# Reading a Nanobody Interface on a Phage Tail Assembly Protein

## The Site

A single tyrosine stands out on the target's surface. It lies on a helix among serine, methionine and leucine, close to a second helix that carries acidic residues and a pair of leucines. The target is a phage tail assembly protein from Bacillaceae, and the binder is a nanobody (VHH). Every structure here is computed, and so is the direction of every change in binding; no experiment has confirmed them.

Target sequence: MTQLEKTTNNTASTTTESNEKGIVKFNKPFSFDGETFTQVDVSGVENLTGQDLDDAENMLLRVNKPSMVPEMSMTYLFFLASKATGKPQEFFFQLPAKDSLKVKRTVTSFLNAAE

Starting binder, the first parent sequence: QVQLVESGGGLVQAGGSLRLSCAVSGRGFRIIVSGWFRQAPGKEREFVAGITWRSGSTYVADSAKGRFTISRDNAKNSVYLQMDSLKPEDTALYYCAALMIVRDEETGESDIDDYWGQGTQVTVSS

A model of the two together, with the target as the first chain:
Amino acid sequence: MTQLEKTTNNTASTTTESNEKGIVKFNKPFSFDGETFTQVDVSGVENLTGQDLDDAENMLLRVNKPSMVPEMSMTYLFFLASKATGKPQEFFFQLPAKDSLKVKRTVTSFLNAAE
Amino acid sequence: QVQLVESGGGLVQAGGSLRLSCAVSGRGFRIIVSGWFRQAPGKEREFVAGITWRSGSTYVADSAKGRFTISRDNAKNSVYLQMDSLKPEDTALYYCAALMIVRDEETGESDIDDYWGQGTQVTVSS
Repeated sequence: MTQLEKTTNNTASTTTESNEKGIVKFNKPFSFDGETFTQVDVSGVENLTGQDLDDAENMLLRVNKPSMVPEMSMTYLFFLASKATGKPQEFFFQLPAKDSLKVKRTVTSFLNAAE
Repeated sequence: QVQLVESGGGLVQAGGSLRLSCAVSGRGFRIIVSGWFRQAPGKEREFVAGITWRSGSTYVADSAKGRFTISRDNAKNSVYLQMDSLKPEDTALYYCAALMIVRDEETGESDIDDYWGQGTQVTVSS
């Protein structure tokens, strides 16, 4: 049995189309903290609360170093993804660029729908 | 198109005050956080003050603490920087910036990015 079967055992995979829309499949297997991942499900962003959004905004103000300011859009979105998935924000920052952009687009799509 | 337009800069004597304004114009946007940055000739751009859009929480850089106050007006989509007790070292080009979600009119899809104004000059004479 391969690592791909571990990721396909997600019990939420059979429930709704929103879960499928929130699944970001990686271009290549990704190793983090001794575990290998082929995808991440960020559909939980749709269920975040106003308090979660306030927390994300306040987090952005805490990282405001002039010469080393990270990209604010990625920082904001990955904080939300972290809250929604239980994965640390570092997981998302360490993704290869192509996969991190997939996460950005997918998370953003849920925020637009919440307006 | 979404634009940030700064105003309120100018020449002022040390110890004086200025109030900068930044208006976000356009349609189909939502501001997440906004703030002010500044850049003096030959120096790196530096953060001055920021404000969260939902709760209105603020943070002011140490160099400006106690002298500058940031605020916002949600109805006008505007951000303000009240600058008091100005010093010559405050001389810089001041930029308004905002992290925003903006809807693409053609596709209906939203994107999130940093938006910047063109800057307004503040010159403090001794």

Residues are numbered sequentially along each chain. The tyrosine is the target's Tyr76, with Met72, Ser73 and Leu77 nearby. The second helix offers Asp54, Glu57, Leu60 and Leu61, and a C-terminal tail runs through Leu111 to Glu115. In the starting model, the binder's CDR1 and CDR2 cover the second helix, while CDR3 reaches Tyr76 and the tail.

## Around Leu61 and Tyr76

Problem: Trial 1 makes V33T + Y59W. In the binder, Val33 (CDR1) rests on the target's Glu57 and Leu60, and Tyr59 (CDR2) lies against Leu61. Sort the pair into one of three bins: stronger binder, weaker binder, or no change.

Solution: Weaker binder, by prediction. The parent sequence stays. Thr33 and Trp59 are modelled touching the same target residues as before, so the contacts do not explain the drop. One possibility is that threonine's hydroxyl suits the greasy surface of Leu60 less well, but the trial does not separate the two substitutions.

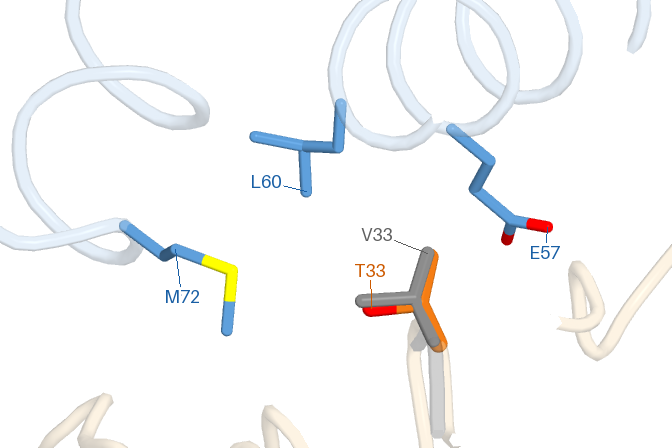
V33T in close-up, with the old side chain gray, the new one orange, and the target's Glu57, Leu60 and Met72 blue. Only one of the repeated predictions is pictured each time, with dashes for its possible hydrogen bonds; the text counts only contacts that most of the models share.

Problem: Trial 2 makes I51Q + I112L. The binder's Ile51 (CDR2) only grazes the target's Leu61, whereas Ile112 (CDR3) sits against Ser73, Tyr76 and Leu77. Determine whether predicted binding rises.

Solution: No, it is predicted to fall, and the parent sequence is kept. Leu112 holds all three contacts and adds a backbone hydrogen bond to the target's Lys104, and the binder's Ile101 now reaches the target's Asn112. Against that, the binder's Ser57 loses its hydrogen bond to Asn58. Placing a polar glutamine near Leu61 may also cost something, though the pair cannot be untangled.

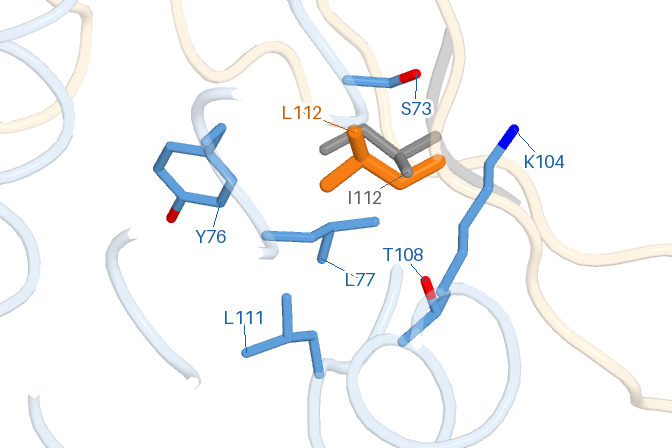
I112L in close-up, beside the target's Ser73, Tyr76, Leu77, Lys104, Thr108 and Leu111.

Problem: Trial 3 makes E109T + S110A, both in CDR3. The binder's Glu109 has no steady partner on the target, and Ser110 lightly brushes Thr108. True or false: this variant would outperform the parent sequence in binding the target.

Solution: False; it is predicted to underperform, so the parent sequence is unchanged. Yet Ala110 now rests on the target's Asn112, and the binder's Arg30 gains a side-chain hydrogen bond to the backbone of Leu111. The modelled contacts look no poorer, and they leave the result unexplained.

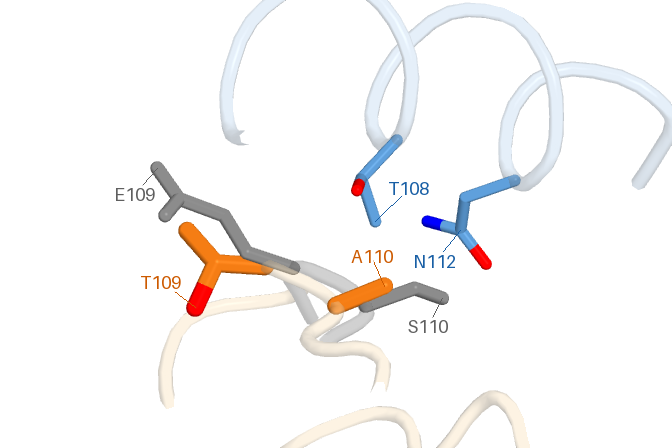
S110A and E109T in close-up, with the target's Thr108 and Asn112.

## The CDR2 Edge and the Center

Problem: Trial 4 makes G50R + G108Y + D113R. The binder's Gly50 (CDR2) grazes the target's Leu61, Gly108 (CDR3) touches nothing steadily, and Asp113 (CDR3) lies near Glu71, a like charge. Is predicted binding preserved, improved, or reduced?

Solution: Preserved, as far as the prediction can tell, and the parent sequence remains. Arg50 now lies along the target's Leu61 and Met72, but the binder's Thr52 loses Asn58. Tyr108 and Arg113 find no steady partners. The gain and the loss may simply offset each other, even with the like-charge pair removed.

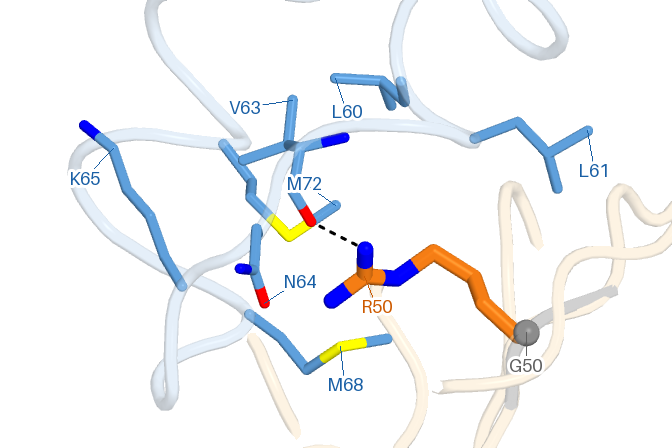
G50R in close-up, with the target's Leu60, Leu61, Val63, Asn64, Lys65, Met68 and Met72.

Problem: Trial 5 makes T58I + Y59D, neighbors in CDR2. The binder's Thr58 barely meets the target's Leu61, while Tyr59 rests on it more firmly. Sort the pair: stronger binder, weaker binder, or no change.

Solution: No change is predicted, and the parent sequence stands. Ile58 still only grazes Leu61. Asp59 keeps its contact there and forms a salt bridge with the target's Lys65. That pairing of opposite charges may make up for the lost aromatic ring.

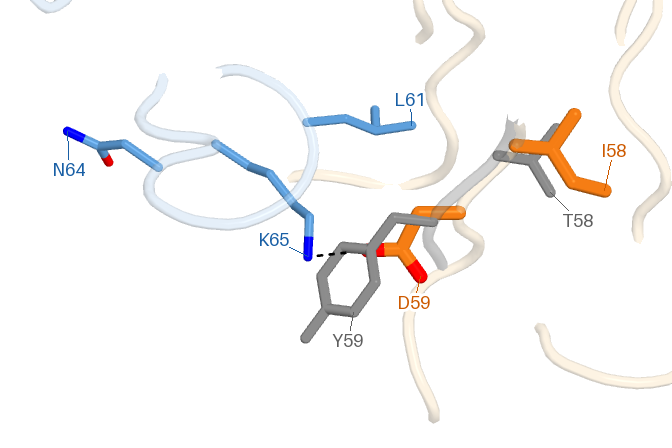
Y59D and T58I in close-up, with the target's Leu61, Asn64 and Lys65.

Problem: Trial 6 makes I32M + T52E + I112E. The binder's Ile32 (CDR1) covers the target's Glu57 and Tyr76, Thr52 (CDR2) touches Glu57, Asn58 and Leu61, and Ile112 fills the space by Ser73, Tyr76 and Leu77. Does predicted binding rise?

Solution: No, it is predicted to fall, and by a large margin. The parent sequence is retained. The model gives no dependable placement for this variant, so its new contacts cannot be read. A likely reason is misplaced negative charge: Glu52 would approach the target's Glu57, and Glu112 would sit by Leu77. The three substitutions are not separated.

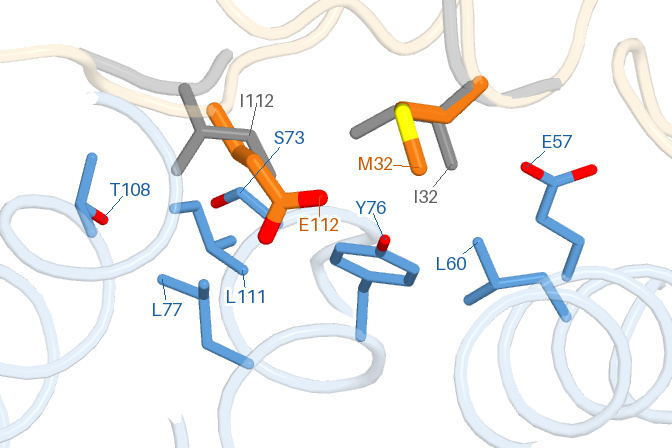
I112E and I32M, with the variant laid onto the earlier design's pose, near the target's Glu57, Leu60, Ser73, Tyr76, Leu77, Thr108 and Leu111.

## The Ser73–Leu77 Pocket and the C-Terminal Tail

Problem: Trial 7 makes Y59F + D113L. The binder's Tyr59 lies on the target's Leu61, and Asp113 is again the acid near Glu71. True or false: the variant would outperform the parent sequence in binding the target.

Solution: False; the prediction has it underperforming, and the parent sequence stays. Phe59 keeps Leu61, and Leu113 grazes Ser73. The binder's Asp114 gains a side-chain hydrogen bond to the backbone of Ser73, but Ile101 loses its contact with the target's Leu111. That loss at the tail may contribute, and neither substitution can be blamed alone.

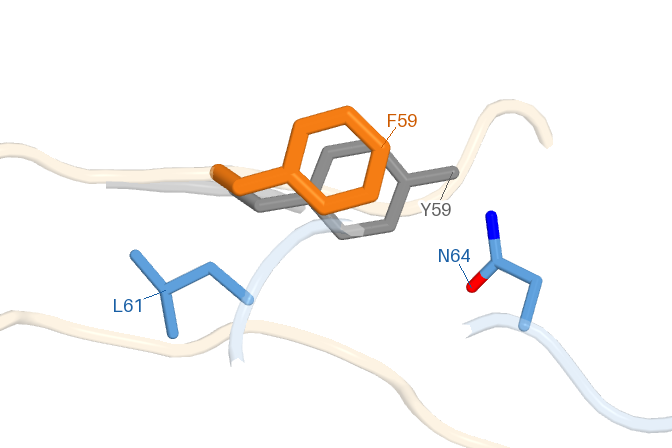
Y59F in close-up, with the target's Leu61 and Asn64.

Problem: Trial 8 makes Y59F + I112V. The binder's Tyr59 touches the target's Leu61, and Ile112 touches Ser73, Tyr76 and Leu77. Is predicted binding preserved, improved, or reduced?

Solution: Improved, by prediction. Both substitutions are carried forward into a new parent sequence. Phe59 keeps Leu61. Val112 keeps Ser73 and Leu77 but gives up Tyr76, while the binder's Ile101 gains the target's Asn112 and Trp116 gains Met68. The smaller valine may ease crowding in the pocket and let its neighbors settle, though the pair was tested together.

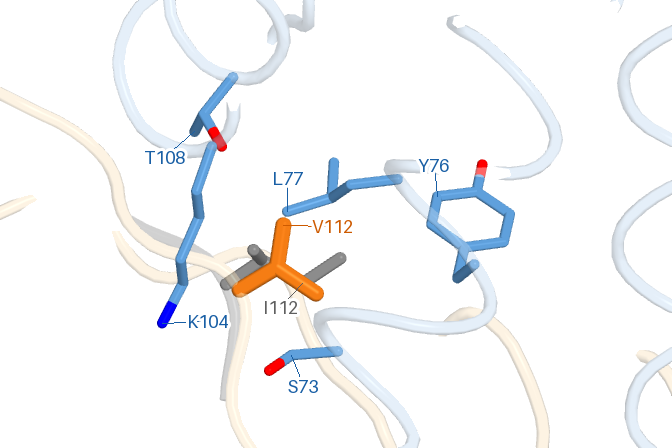
I112V in close-up, with the target's Ser73, Tyr76, Leu77, Lys104 and Thr108.

Problem: Trial 9 makes F59I + I101W on the new parent sequence. The binder's Phe59 rests on the target's Leu61, and Ile101 (CDR3) touches Leu111, Asn112 and Ala113 in the tail. Which bin fits: stronger binder, weaker binder, or no change?

Solution: Weaker binder, by prediction, so the parent sequence from trial 8 stays. Ile59 still meets Leu61, but Trp101 keeps only Asn112. The binder's Arg30 loses its hydrogen bond to that residue's backbone, and both Phe37 and Trp116 lose Met68. Tryptophan may be too bulky for the place isoleucine fills, although F59I is also present.

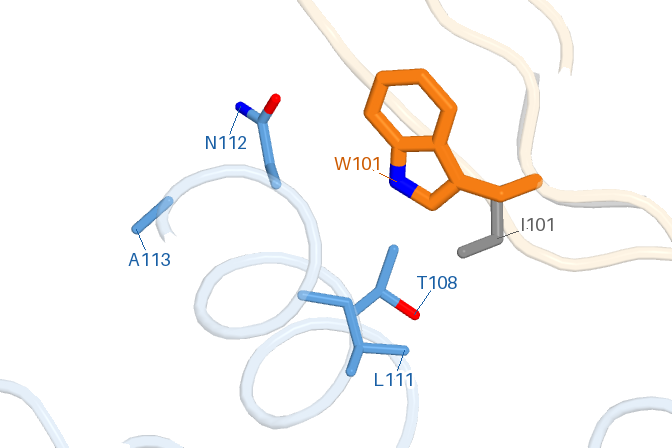
I101W in close-up, with the target's Thr108, Leu111, Asn112 and Ala113.

Problem: Trial 10 makes R30K + I101M + V112I. The binder's Arg30 (CDR1) uses its side chain to hydrogen-bond the backbone of the target's Asn112 and also touches Ala113. Ile101 meets Leu111, Asn112 and Ala113, and Val112 meets Ser73 and Leu77. Determine whether predicted binding rises.

Solution: No, it is predicted to fall, and the parent sequence is unchanged. Lys30 touches only Glu115, Met101 loses Ala113, and Ile112 trades Ser73 for Thr108. The binder's Asp114 gains a side-chain hydrogen bond to the backbone of Ser73, while Trp116 shifts from Met68 to Val69 and Phe37 loses Met68. The weaker hold on the tail is a plausible cause, shared among three substitutions.

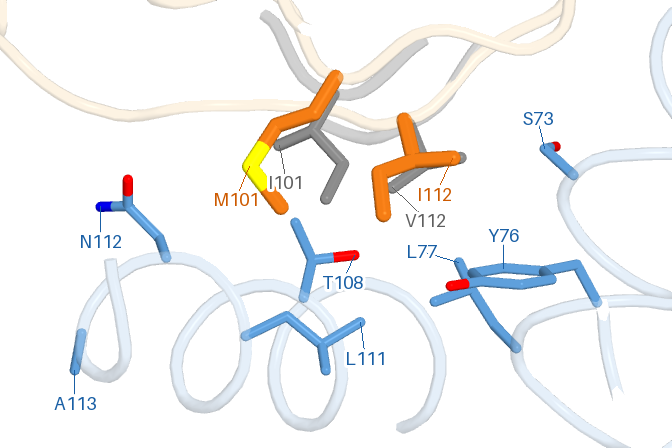
V112I and I101M in close-up, with the target's Ser73, Tyr76, Leu77, Thr108, Leu111, Asn112 and Ala113.

Problem: Trial 11 makes S55G + V112I. The binder's Ser55 (CDR2) skims the target's Asp54, Glu57 and Asn58, and Val112 rests on Ser73 and Leu77. True or false: the variant would outperform the parent sequence in binding the target.

Solution: False; it is predicted to underperform, and the parent sequence is kept. Gly55 no longer reaches Asn58. Ile112 regains Tyr76, yet the binder's Asp111 loses its salt bridge with the target's Lys104. The larger isoleucine may crowd the pocket, but S55G could matter too.

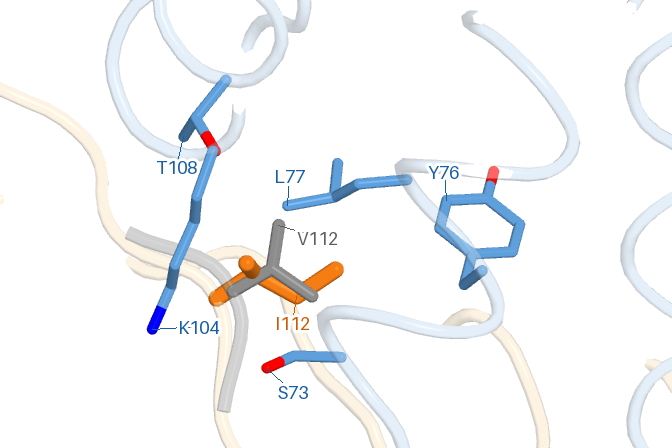
V112I in close-up, with the target's Ser73, Tyr76, Leu77, Lys104 and Thr108.

## From the Leucine Pair to the Met68 Loop and the Tail

Problem: Trial 12 makes V33I + D114L. The binder's Val33 covers the target's Glu57 and Leu60, and Asp114 (CDR3) merely skims Pro70, Met72 and Ser73. Is predicted binding preserved, improved, or reduced?

Solution: Improved, by prediction, and both substitutions enter a new parent sequence. Ile33 now lies on Leu60 and Leu61, and Leu114 on Met68 and Val69. The binder's Phe37 adds Ser67, while Ile101 gives up Asn112. Greasy side chains against a greasy surface probably suit this area better than a charged aspartate, though the share of each substitution is unknown.

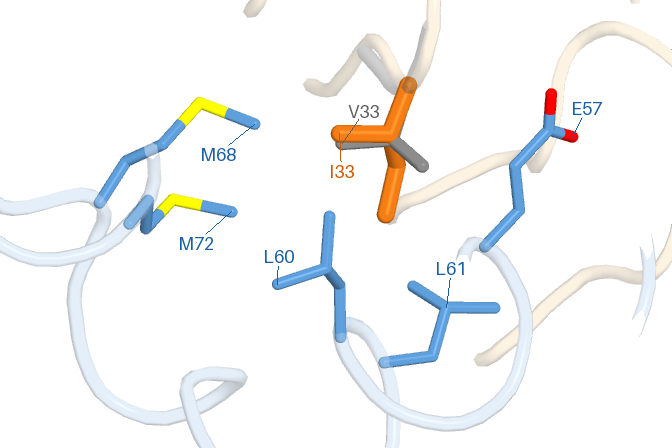
V33I in close-up, with the target's Glu57, Leu60, Leu61, Met68 and Met72.

Problem: Trial 13 makes R54G + F59E + V112Y on that parent sequence. The binder's Arg54 (CDR2) covers the target's Gly50, Leu53 and Glu57, forms a salt bridge with Asp54, and makes a backbone hydrogen bond to Glu57. Phe59 now touches Lys65, and Val112 touches Ser73 and Leu77. Stronger binder, weaker binder, or no change?

Solution: A much weaker binder, by prediction, so the parent sequence from trial 12 stays. Gly54 keeps only the backbone hydrogen bond, and the binder's Trp53 loses its own to Glu57. Glu59 touches Leu61. Tyr112 gains many contacts, including Tyr76, Lys104 and Thr108, and Ser55 gains hydrogen bonds to Asp54 and Asn58. Losing arginine's positive charge beside acidic residues may outweigh these gains, but three substitutions changed at once.

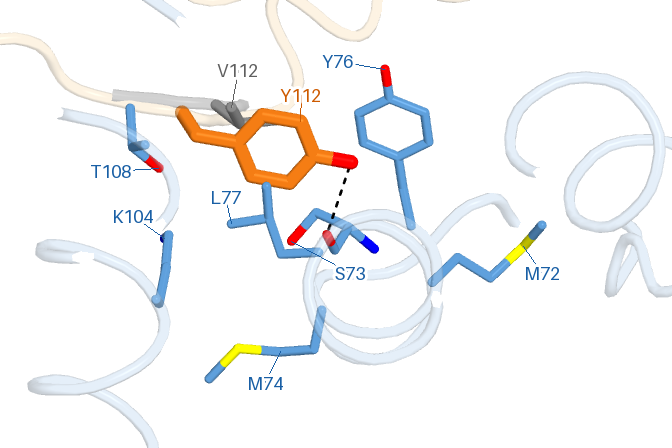
V112Y in close-up, with the target's Met72, Ser73, Met74, Tyr76, Leu77, Lys104 and Thr108.

Problem: Trial 14 makes M100I + S110K + D111E, all in CDR3. The binder's Met100 has no steady partner, Ser110 grazes the target's Thr108 and Ala113, and Asp111 forms a salt bridge with Lys104. Determine whether predicted binding rises.

Solution: Yes, it is predicted to rise, and all three substitutions join a new parent sequence. Ile100 still touches nothing steadily, and Glu111 gives up the salt bridge, only grazing Thr108. Lys110 lies on Ser109 and Ala113, and its side chain hydrogen-bonds the backbone of Ser109 and Leu111. The longer, polar lysine is the likeliest source of the gain, though it was not tested alone.

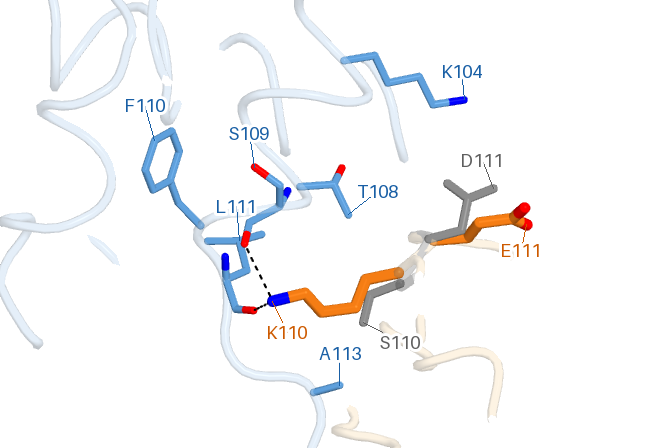
S110K and D111E in close-up, with the target's Lys104, Thr108, Ser109, Phe110, Leu111 and Ala113.

Problem: Trial 15 makes K110S + V112I. The binder's Lys110 holds the tail as just described, and Val112 touches the target's Ser73 and Leu77, with a backbone hydrogen bond to Ser73. True or false: the variant would outperform the parent sequence in binding the target.

Solution: False; it is predicted to underperform, and the parent sequence from trial 14 stays. Ser110 keeps only the hydrogen bond to the backbone of Leu111. Ile112 regains Tyr76 but loses the backbone hydrogen bond to Ser73. The shorter serine probably holds the tail less well, with V112I as a possible partner in the loss.

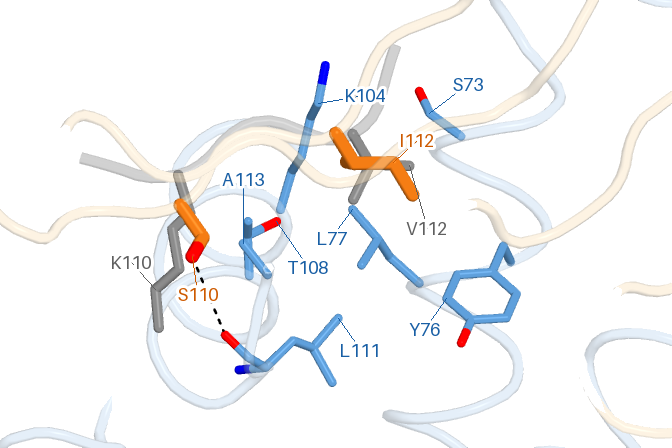
V112I and K110S in close-up, with the target's Ser73, Tyr76, Leu77, Lys104, Thr108, Leu111 and Ala113.

## What This Target Wants from a Binder

The best design overall is the one from trial 14. It is predicted to bind far better than the starting binder, and it carries V33I, Y59F, M100I, S110K, D111E, I112V and D114L.

Final design: QVQLVESGGGLVQAGGSLRLSCAVSGRGFRIIISGWFRQAPGKEREFVAGITWRSGSTFVADSAKGRFTISRDNAKNSVYLQMDSLKPEDTALYYCAALIIVRDEETGEKEVDLYWGQGTQVTVSS

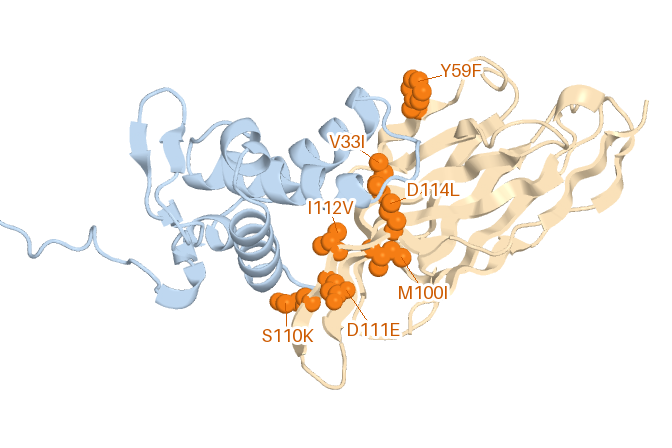
The whole final complex, target pale blue and binder pale orange, with the side chains that differ from the start shown as orange spheres.

Over the leucine pair, the predictions favor a greasy side chain at binder position 33, where isoleucine is in the best design and threonine appeared in a losing pair. Position 59 is less clear: phenylalanine occurs in both a losing and a winning pair, and aspartate in a neutral one.

Beside the target's Asp54 and Glu57, they favor keeping Arg54 for its positive charge and avoiding acids such as glutamate at position 52. Both points rest on triple substitutions.

In the pocket by Ser73 and Leu77, they favor a compact, greasy valine at position 112. Isoleucine, leucine, tyrosine and glutamate all appear there in losing combinations, even when some add contacts, so more contact is not automatically better. Near Met68 and Val69, leucine at position 114 looks preferable to aspartate.

Along the tail, the predictions favor lysine at position 110, arginine at 30 and isoleucine at 101, long or greasy side chains that each hold part of it. The salt bridge from position 111 to Lys104 seems dispensable, since the best design lacks it. Position 113 teaches little: arginine there came in a neutral trio and leucine in a losing pair.

Most of these lessons come from substitutions made together, so testing them singly is the natural next step.